# Nanobody substitutions at a helical site on a phage portal protein

A surface that mixes exposed nonpolar side chains with polar and charged ones poses a chemical problem: at each point, a binder must balance close packing against hydrogen bonds that water could also supply. The target here was such a site on a Sulfobacillus phage portal protein, whose sequence below may represent a single domain. All structures and effects were computed, and no binding measurements were used.

Target: MEFKDHGLALRPVRIDDGSILYKILAYAHEVYRRCMRGELSYARKMIIGLAEYAVEGWHMEAGRLPEGSKAEGGRTVLDPWQLNMLDAWNPCGDAKAVLGTMTGMVPELSRLNIELSKITGCDPKTETWQRAWELVI

Starting nanobody: QVQLVETGGGLVQAGGSLRLSCATSGFTSRPLISGWYRQAPGKERELVASITRKGIITYADSVKGRFTISRDNAKNTISLEMNSLKPDDTAVYYCNIYQLTESAEMNWGQGTQVTVSS

In silico complex, binder last:
Amino acid sequence: MEFKDHGLALRPVRIDDGSILYKILAYAHEVYRRCMRGELSYARKMIIGLAEYAVEGWHMEAGRLPEGSKAEGGRTVLDPWQLNMLDAWNPCGDAKAVLGTMTGMVPELSRLNIELSKITGCDPKTETWQRAWELVI
Amino acid sequence: QVQLVETGGGLVQAGGSLRLSCATSGFTSRPLISGWYRQAPGKERELVASITRKGIITYADSVKGRFTISRDNAKNTISLEMNSLKPDDTAVYYCNIYQLTESAEMNWGQGTQVTVSS
Repeated sequence: MEFKDHGLALRPVRIDDGSILYKILAYAHEVYRRCMRGELSYARKMIIGLAEYAVEGWHMEAGRLPEGSKAEGGRTVLDPWQLNMLDAWNPCGDAKAVLGTMTGMVPELSRLNIELSKITGCDPKTETWQRAWELVI
Repeated sequence: QVQLVETGGGLVQAGGSLRLSCATSGFTSRPLISGWYRQAPGKERELVASITRKGIITYADSVKGRFTISRDNAKNTISLEMNSLKPDDTAVYYCNIYQLTESAEMNWGQGTQVTVSS
């Protein structure tokens, strides 16, 4: 098993119980694992997936319904700072560069963990979150 | 309380070198990400270099090959060696550490001015 802690299992948690955040951690582990194995195309797909989870988090933070934003492509309602972040999250280069891209995502993904937890009344599990990231960056 | 103190800034001629140092203290675990940012007048603060707990180093394209970030965990210091300085490097340089806390806030120092004359 790639994870040592059952709380970090790849599949499990409901979206409304903070499940998007556990999916983020699972994707982060996959980026690291794929980078260590030289499977950079797969690692880059996981970075794109992390960015898509950030966009979903931004919509939730703004009170937009996920299904309600589908027709406009979600991203068309994003603020300039969010679009700038997406542009900066470009996973080009070797394994170090891909992990560097993921490193740059961590502060915003962590801010979203806190903010979405406040909105949903869920535990942000900050110690688990920190420990999971320490394993991969 | 987390504290960050930058030193080593100053005035230098183009082509010169400076070494910035950041003394860090007051954190409960080692930082996840440590780094240097800079902000020139009228511009947004930008990443210059970062180093993670596992030693993953990232540089801004504009400083690659000229700047080197390093970390001394025993002394709790983060350093930025800056070579081949250009007038465009003129900015206030800020040390930063990031660790996950209940607030999820970046921790910043007060900054140190670097001025590169032509």

Numbering runs sequentially along each chain, without an antibody scheme. Each mutant was made from and compared with the parent, the best design up to that point. All substitutions were in the binder.

## L100F

L100 in CDR3 packed against target W129, Q130 and W133. With phenylalanine, predicted affinity was lower, and the parent was kept. The ring retained these partners and added target V106 and S110, so wider contact did not mean a better fit; its rigid shape may have suited the space poorly.

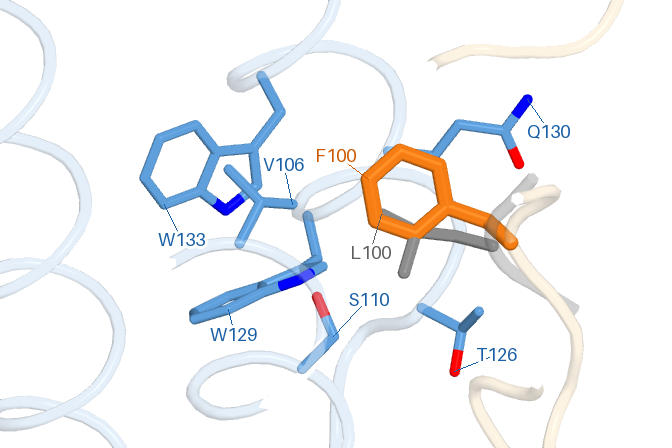
L100F (old side chain gray, new orange) among target V106, S110, W129, Q130 and W133 (blue). Here and below, any dashes link polar atoms that lie close in one sampled model; a bond that most other predictions lack is treated as absent in the text.

## T101A

T101 in CDR3 only grazed target T126. The mutant was expected to be a weaker binder and was dropped. A101 made a backbone hydrogen bond to T126, and binder A104 reached target S110, gains that leave the decline unexplained.

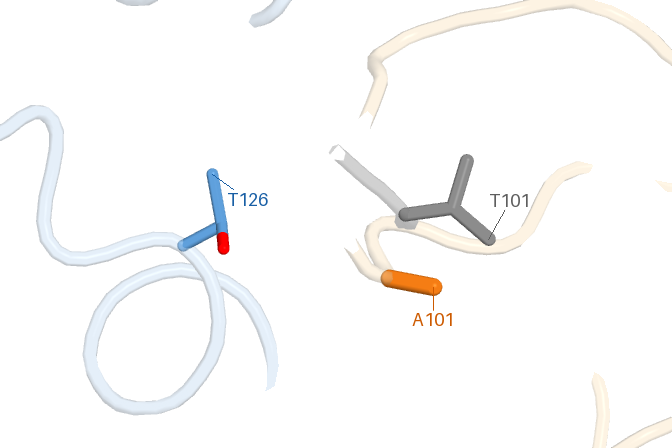
T101A beside target T126.

## L32N and L100W

L32 in CDR1 lay against target W133, E134 and I137, and L100 against W129, Q130 and W133. Replacing both gave much lower predicted affinity, and the pair was rejected. No reliable pose emerged. Lost nonpolar cover at 32 or excess bulk at 100 could have been responsible.

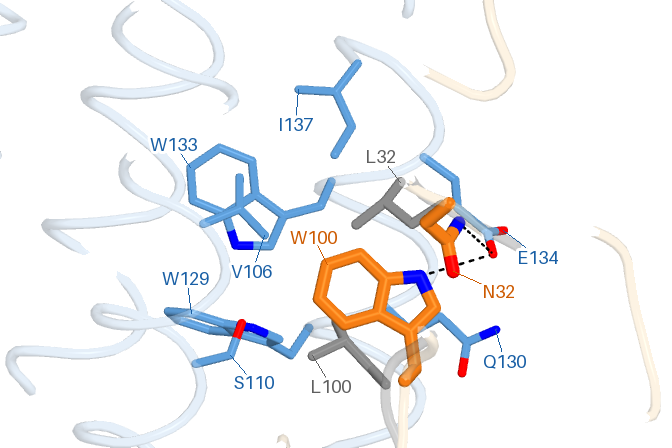
L32N and L100W with target W129, Q130, W133, E134 and I137.

## I56T and E102Q

I56 in CDR2 packed against target L99 and I137, while E102 in CDR3 brushed target I114 and T126. This mutant was expected to be a far weaker binder and was discarded. The model could not place it confidently. Shrinking a hydrophobic contact at 56 is a plausible cause, but neither substitution was tested alone.

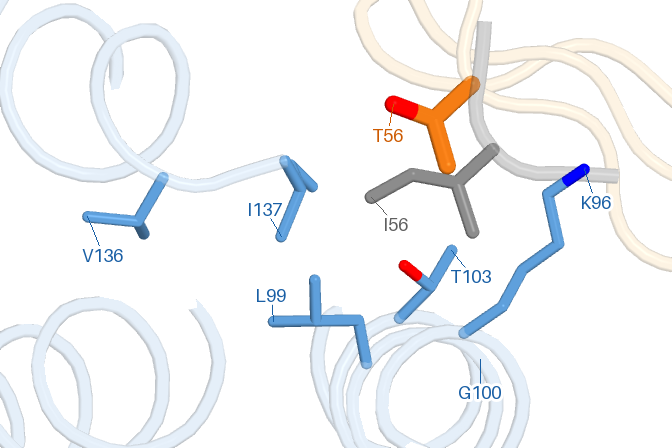
I56T near target L99, G100, T103 and I137.

## L100K

Lysine replaced the leucine resting on target W129, Q130 and W133. Predicted affinity was far lower, so leucine stayed. K100 kept only a marginal contact with Q130, suggesting that a charged chain suited this tryptophan-lined patch poorly. Binder T58 and T101 gained contacts, but binder I56 left target I137 and binder M106 left target P107.

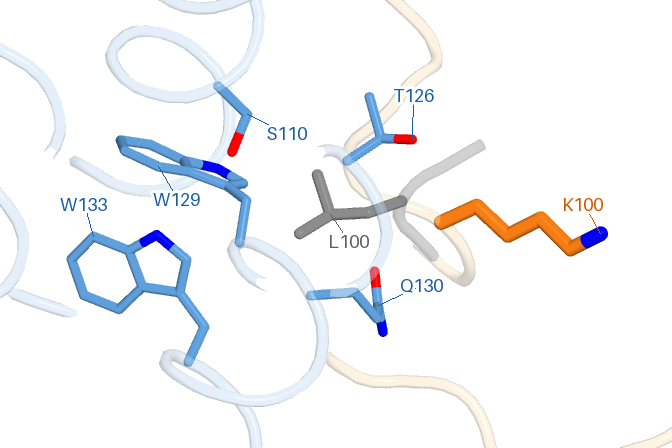
L100K with target W129, Q130 and W133.

## Y98M

Y98 in CDR3 packed on target P107 and hydrogen-bonded to target S110. Methionine was expected to make a weaker binder and was not kept. It touched target V106 and P107 but lacked the hydrogen bond. Despite added contacts from binder L100 and A104, a flexible chain may have covered the proline less well than a ring.

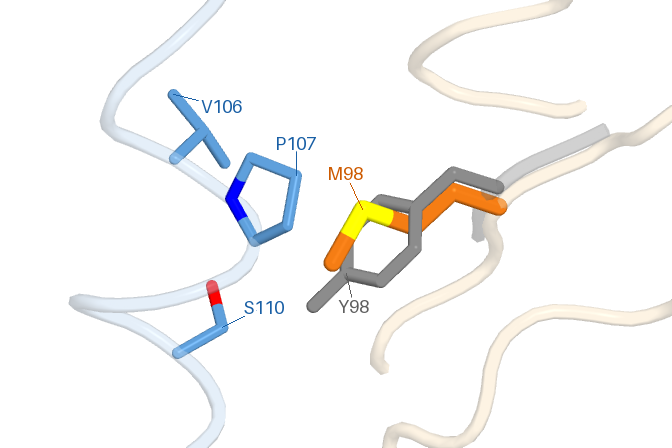
Y98M facing target V106, P107 and S110.

## K54M

K54 in CDR2 lay along target Y32, L135, V136 and I137, with a main-chain hydrogen bond to I137. The mutant had much lower predicted affinity and was set aside. M54 kept that bond but lost L135, and binder R53 lost its own backbone bond to I137. The positive charge may have mattered near the end of the target chain.

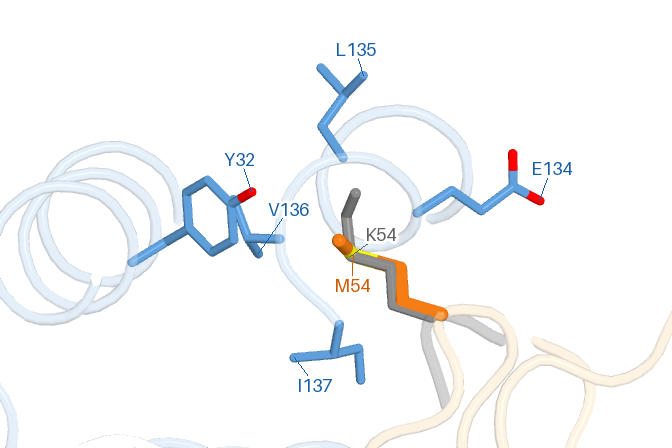
K54M with target Y32, L135, V136 and I137.

## Y98R

Arginine replaced the tyrosine that contacted target P107 and S110. Predicted affinity was lower, and the parent stood. R98 touched only P107, which binder M106 no longer reached, although binder L100 gained a backbone bond to target Q130. Like methionine, arginine probably made a poor substitute for a ring.

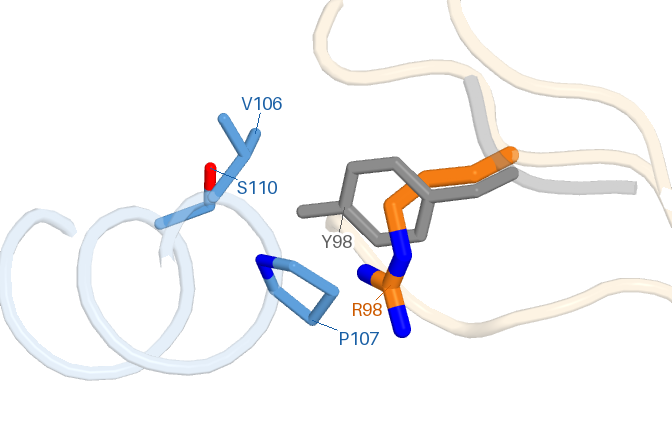
Y98R beside target P107 and S110.

## Y98F

This substitution removed only the hydroxyl from Y98, which packed on target P107 and bonded to S110. The mutant was expected to be a stronger binder and became the parent. F98 packed against both residues, while binder I33 gained P107 and binder A104 gained S110. The hydrogen bond was apparently dispensable, and the ring may have seated better without it.

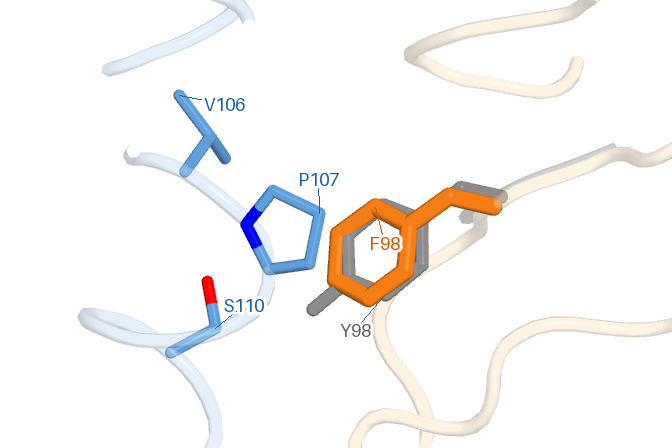
Y98F with target V106, P107 and S110.

## I33Q and L100T

In the new parent, I33 in CDR1 covered target T103, V106, P107 and I137, and L100 touched target T126, W129 and Q130. Predicted affinity was far lower for the double mutant, which was dropped. Q33 kept only T103, bonding to its backbone, and T100 hydrogen-bonded to T126 and Q130. These polar links apparently did not repay the lost nonpolar packing.

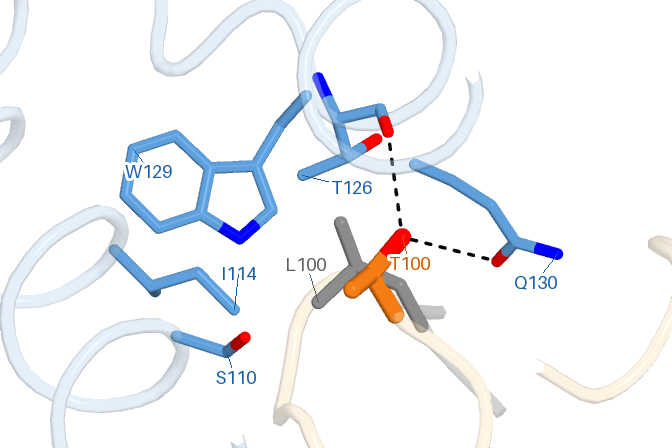
L100T near target T126, W129 and Q130.

## I33Q

Glutamine alone replaced the isoleucine covering target T103, V106, P107 and I137. A weaker binder was expected, so I33 remained. Q33 traded that packing for a hydrogen bond to the T103 backbone, while binder I56 reached T103. The decline was smaller than in the double mutant, implying that L100T had added to the cost.

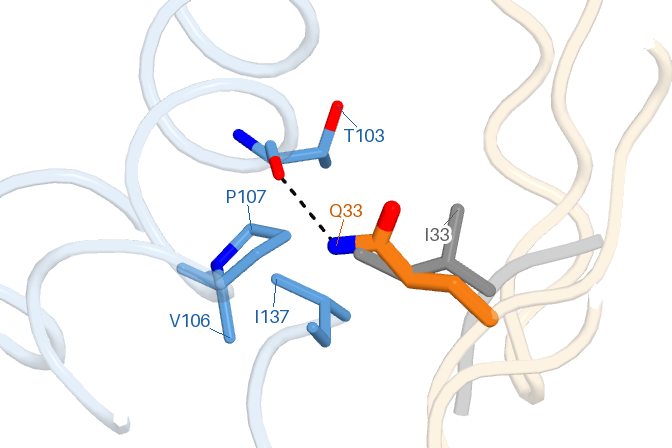
I33Q with target T103, V106, P107 and I137.

## F98M and L100Y

F98 packed against target P107 and S110, and L100 against target T126, W129 and Q130. Together the substitutions gave much lower predicted affinity, and neither was retained. M98 lost S110, and Y100 lost W129 while gaining a backbone bond to Q130. Both may have contributed, given the earlier results with methionine at 98 and a ring at 100.

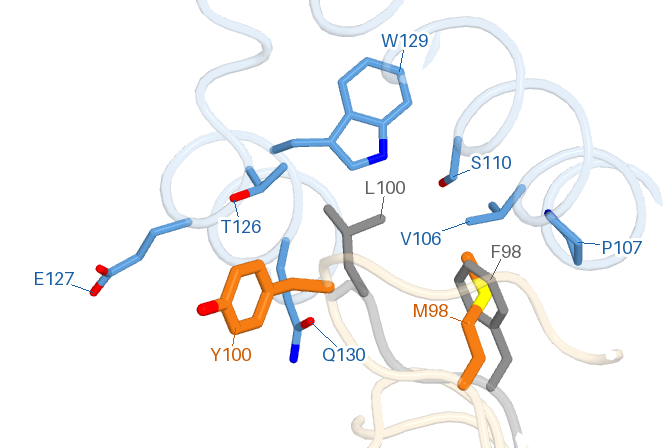
F98M and L100Y among target P107, S110, T126, W129 and Q130.

## L100I

The leucine touching target T126, W129 and Q130 was exchanged for its isomer. Predicted affinity was higher, and this mutant became the parent. I100 kept all three partners, added target S110 and made a backbone hydrogen bond to Q130. Branching nearer the backbone probably improved the fit without adding bulk or polarity.

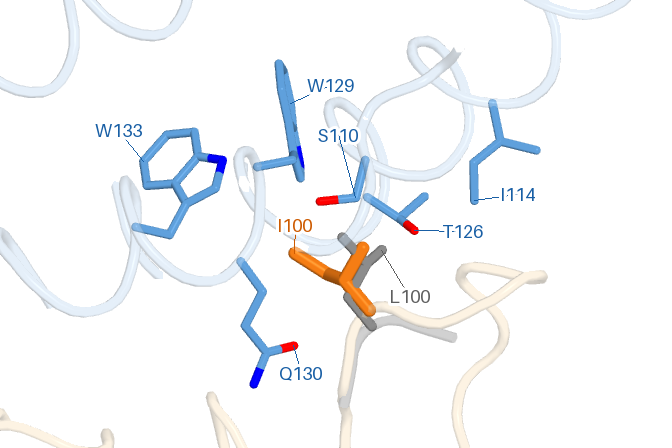
L100I with target S110, T126, W129 and Q130.

## I33L and T58P

I33 packed on target T103, V106, P107 and I137, whereas T58 in CDR2 scarcely met target G100. The mutant was expected to be a weaker binder and was not carried forward. L33 lost V106 and I137, while P58 packed on G100 and T103. Either the altered branching or proline's backbone constraint could have caused the decline.

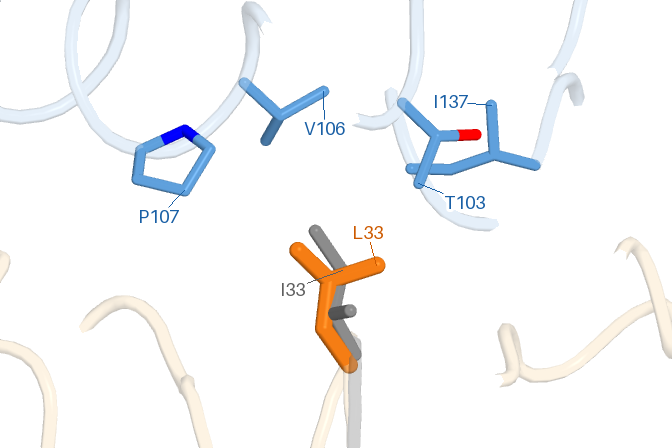
I33L facing target T103, V106, P107 and I137.

## T52S

T52 in CDR2 touched target T103 and I137 and hydrogen-bonded to the I137 backbone. Predicted affinity was essentially unchanged, and threonine stayed. Serine lost T103 but preserved both interactions with I137, suggesting that the methyl group contributed little.

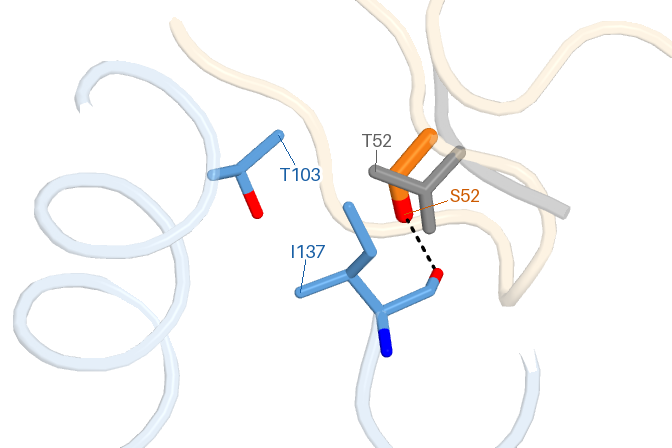
T52S beside target T103 and I137.

## K54R

Arginine replaced the lysine lying along target Y32, L135, V136 and I137. The mutant was expected to bind about as well as the parent, which was kept. R54 retained these contacts and added hydrogen bonds to Y32 and the L135 backbone. Set against K54M, this suggested that a long, positive side chain mattered more than extra bonds.

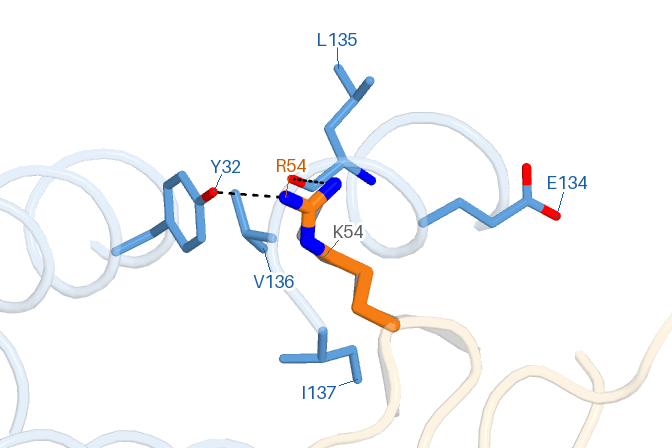
K54R with target Y32, L135, V136 and I137.

## S103K

Binder S103 in CDR3 made only glancing contact with target I114. Lysine left predicted affinity about level and was not adopted. It too merely skimmed I114, so this position probably faced mostly solvent.

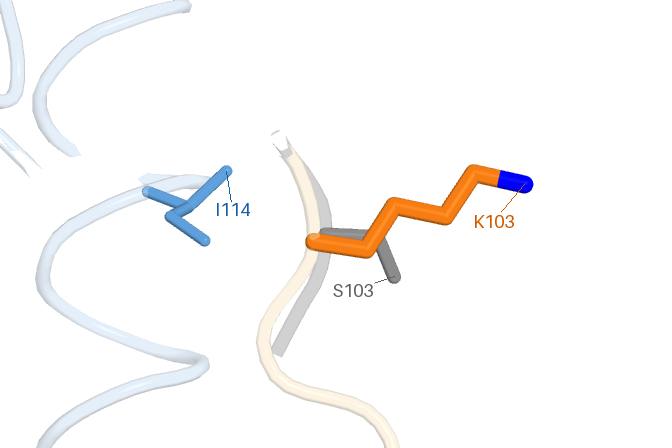
S103K near target I114.

## S29V and R53V

S29 in CDR1 now only brushed target Q130, while R53 in CDR2 packed against target E134 and formed a salt bridge with it. The double mutant was expected to be a stronger binder, and both substitutions were kept. V29 packed on Q130, and V53 stayed against E134 without the charge pair. An exposed salt bridge may have been worth less than compact packing, although neither valine can be credited separately.

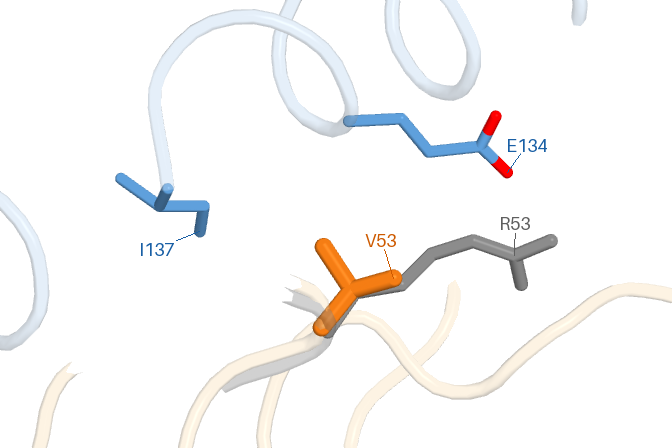
R53V with target E134 and I137.

## The resulting design

The best design carried S29V, R53V, Y98F and L100I. Its interface was modelled with confidence, and its predicted affinity was much higher than that of the starting nanobody.

Final sequence: QVQLVETGGGLVQAGGSLRLSCATSGFTVRPLISGWYRQAPGKERELVASITVKGIITYADSVKGRFTISRDNAKNTISLEMNSLKPDDTAVYYCNIFQITESAEMNWGQGTQVTVSS

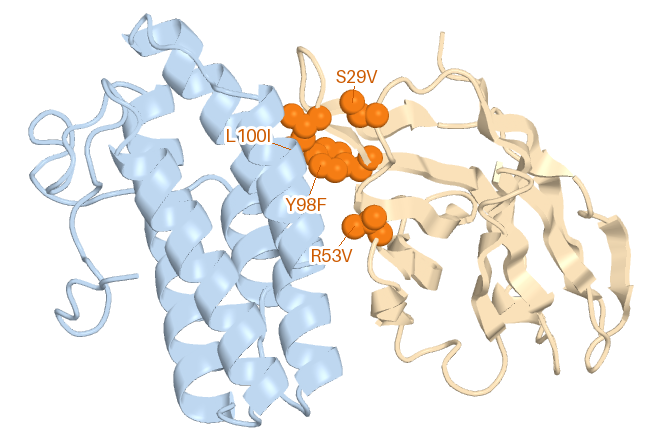
The whole final complex, with the target pale blue, the binder pale orange and side chains that differ from the start as orange spheres.

## What this target wants from a binder

The predictions favored well-fitted nonpolar side chains along the target helices: phenylalanine at binder 98 against target P107, isoleucine at binder 100 against target S110, T126, W129 and Q130, and isoleucine at binder 33 across target T103, P107 and I137. Binder L32 on target W133 and binder I56 on target L99 and I137 also appeared worth keeping, though each was changed only in a pair. Valines at binder 29 and 53 were favored together.

Around target I137, the models favored lysine or arginine at binder 54 and accepted threonine or serine at binder 52, with their hydrogen bonds to the target backbone intact.

The predictions disfavored aromatic, charged or polar residues at binder 100, flexible chains at 98, glutamine at 33, methionine at 54 and alanine at 101. Additional contacts or hydrogen bonds did not by themselves signal higher predicted affinity.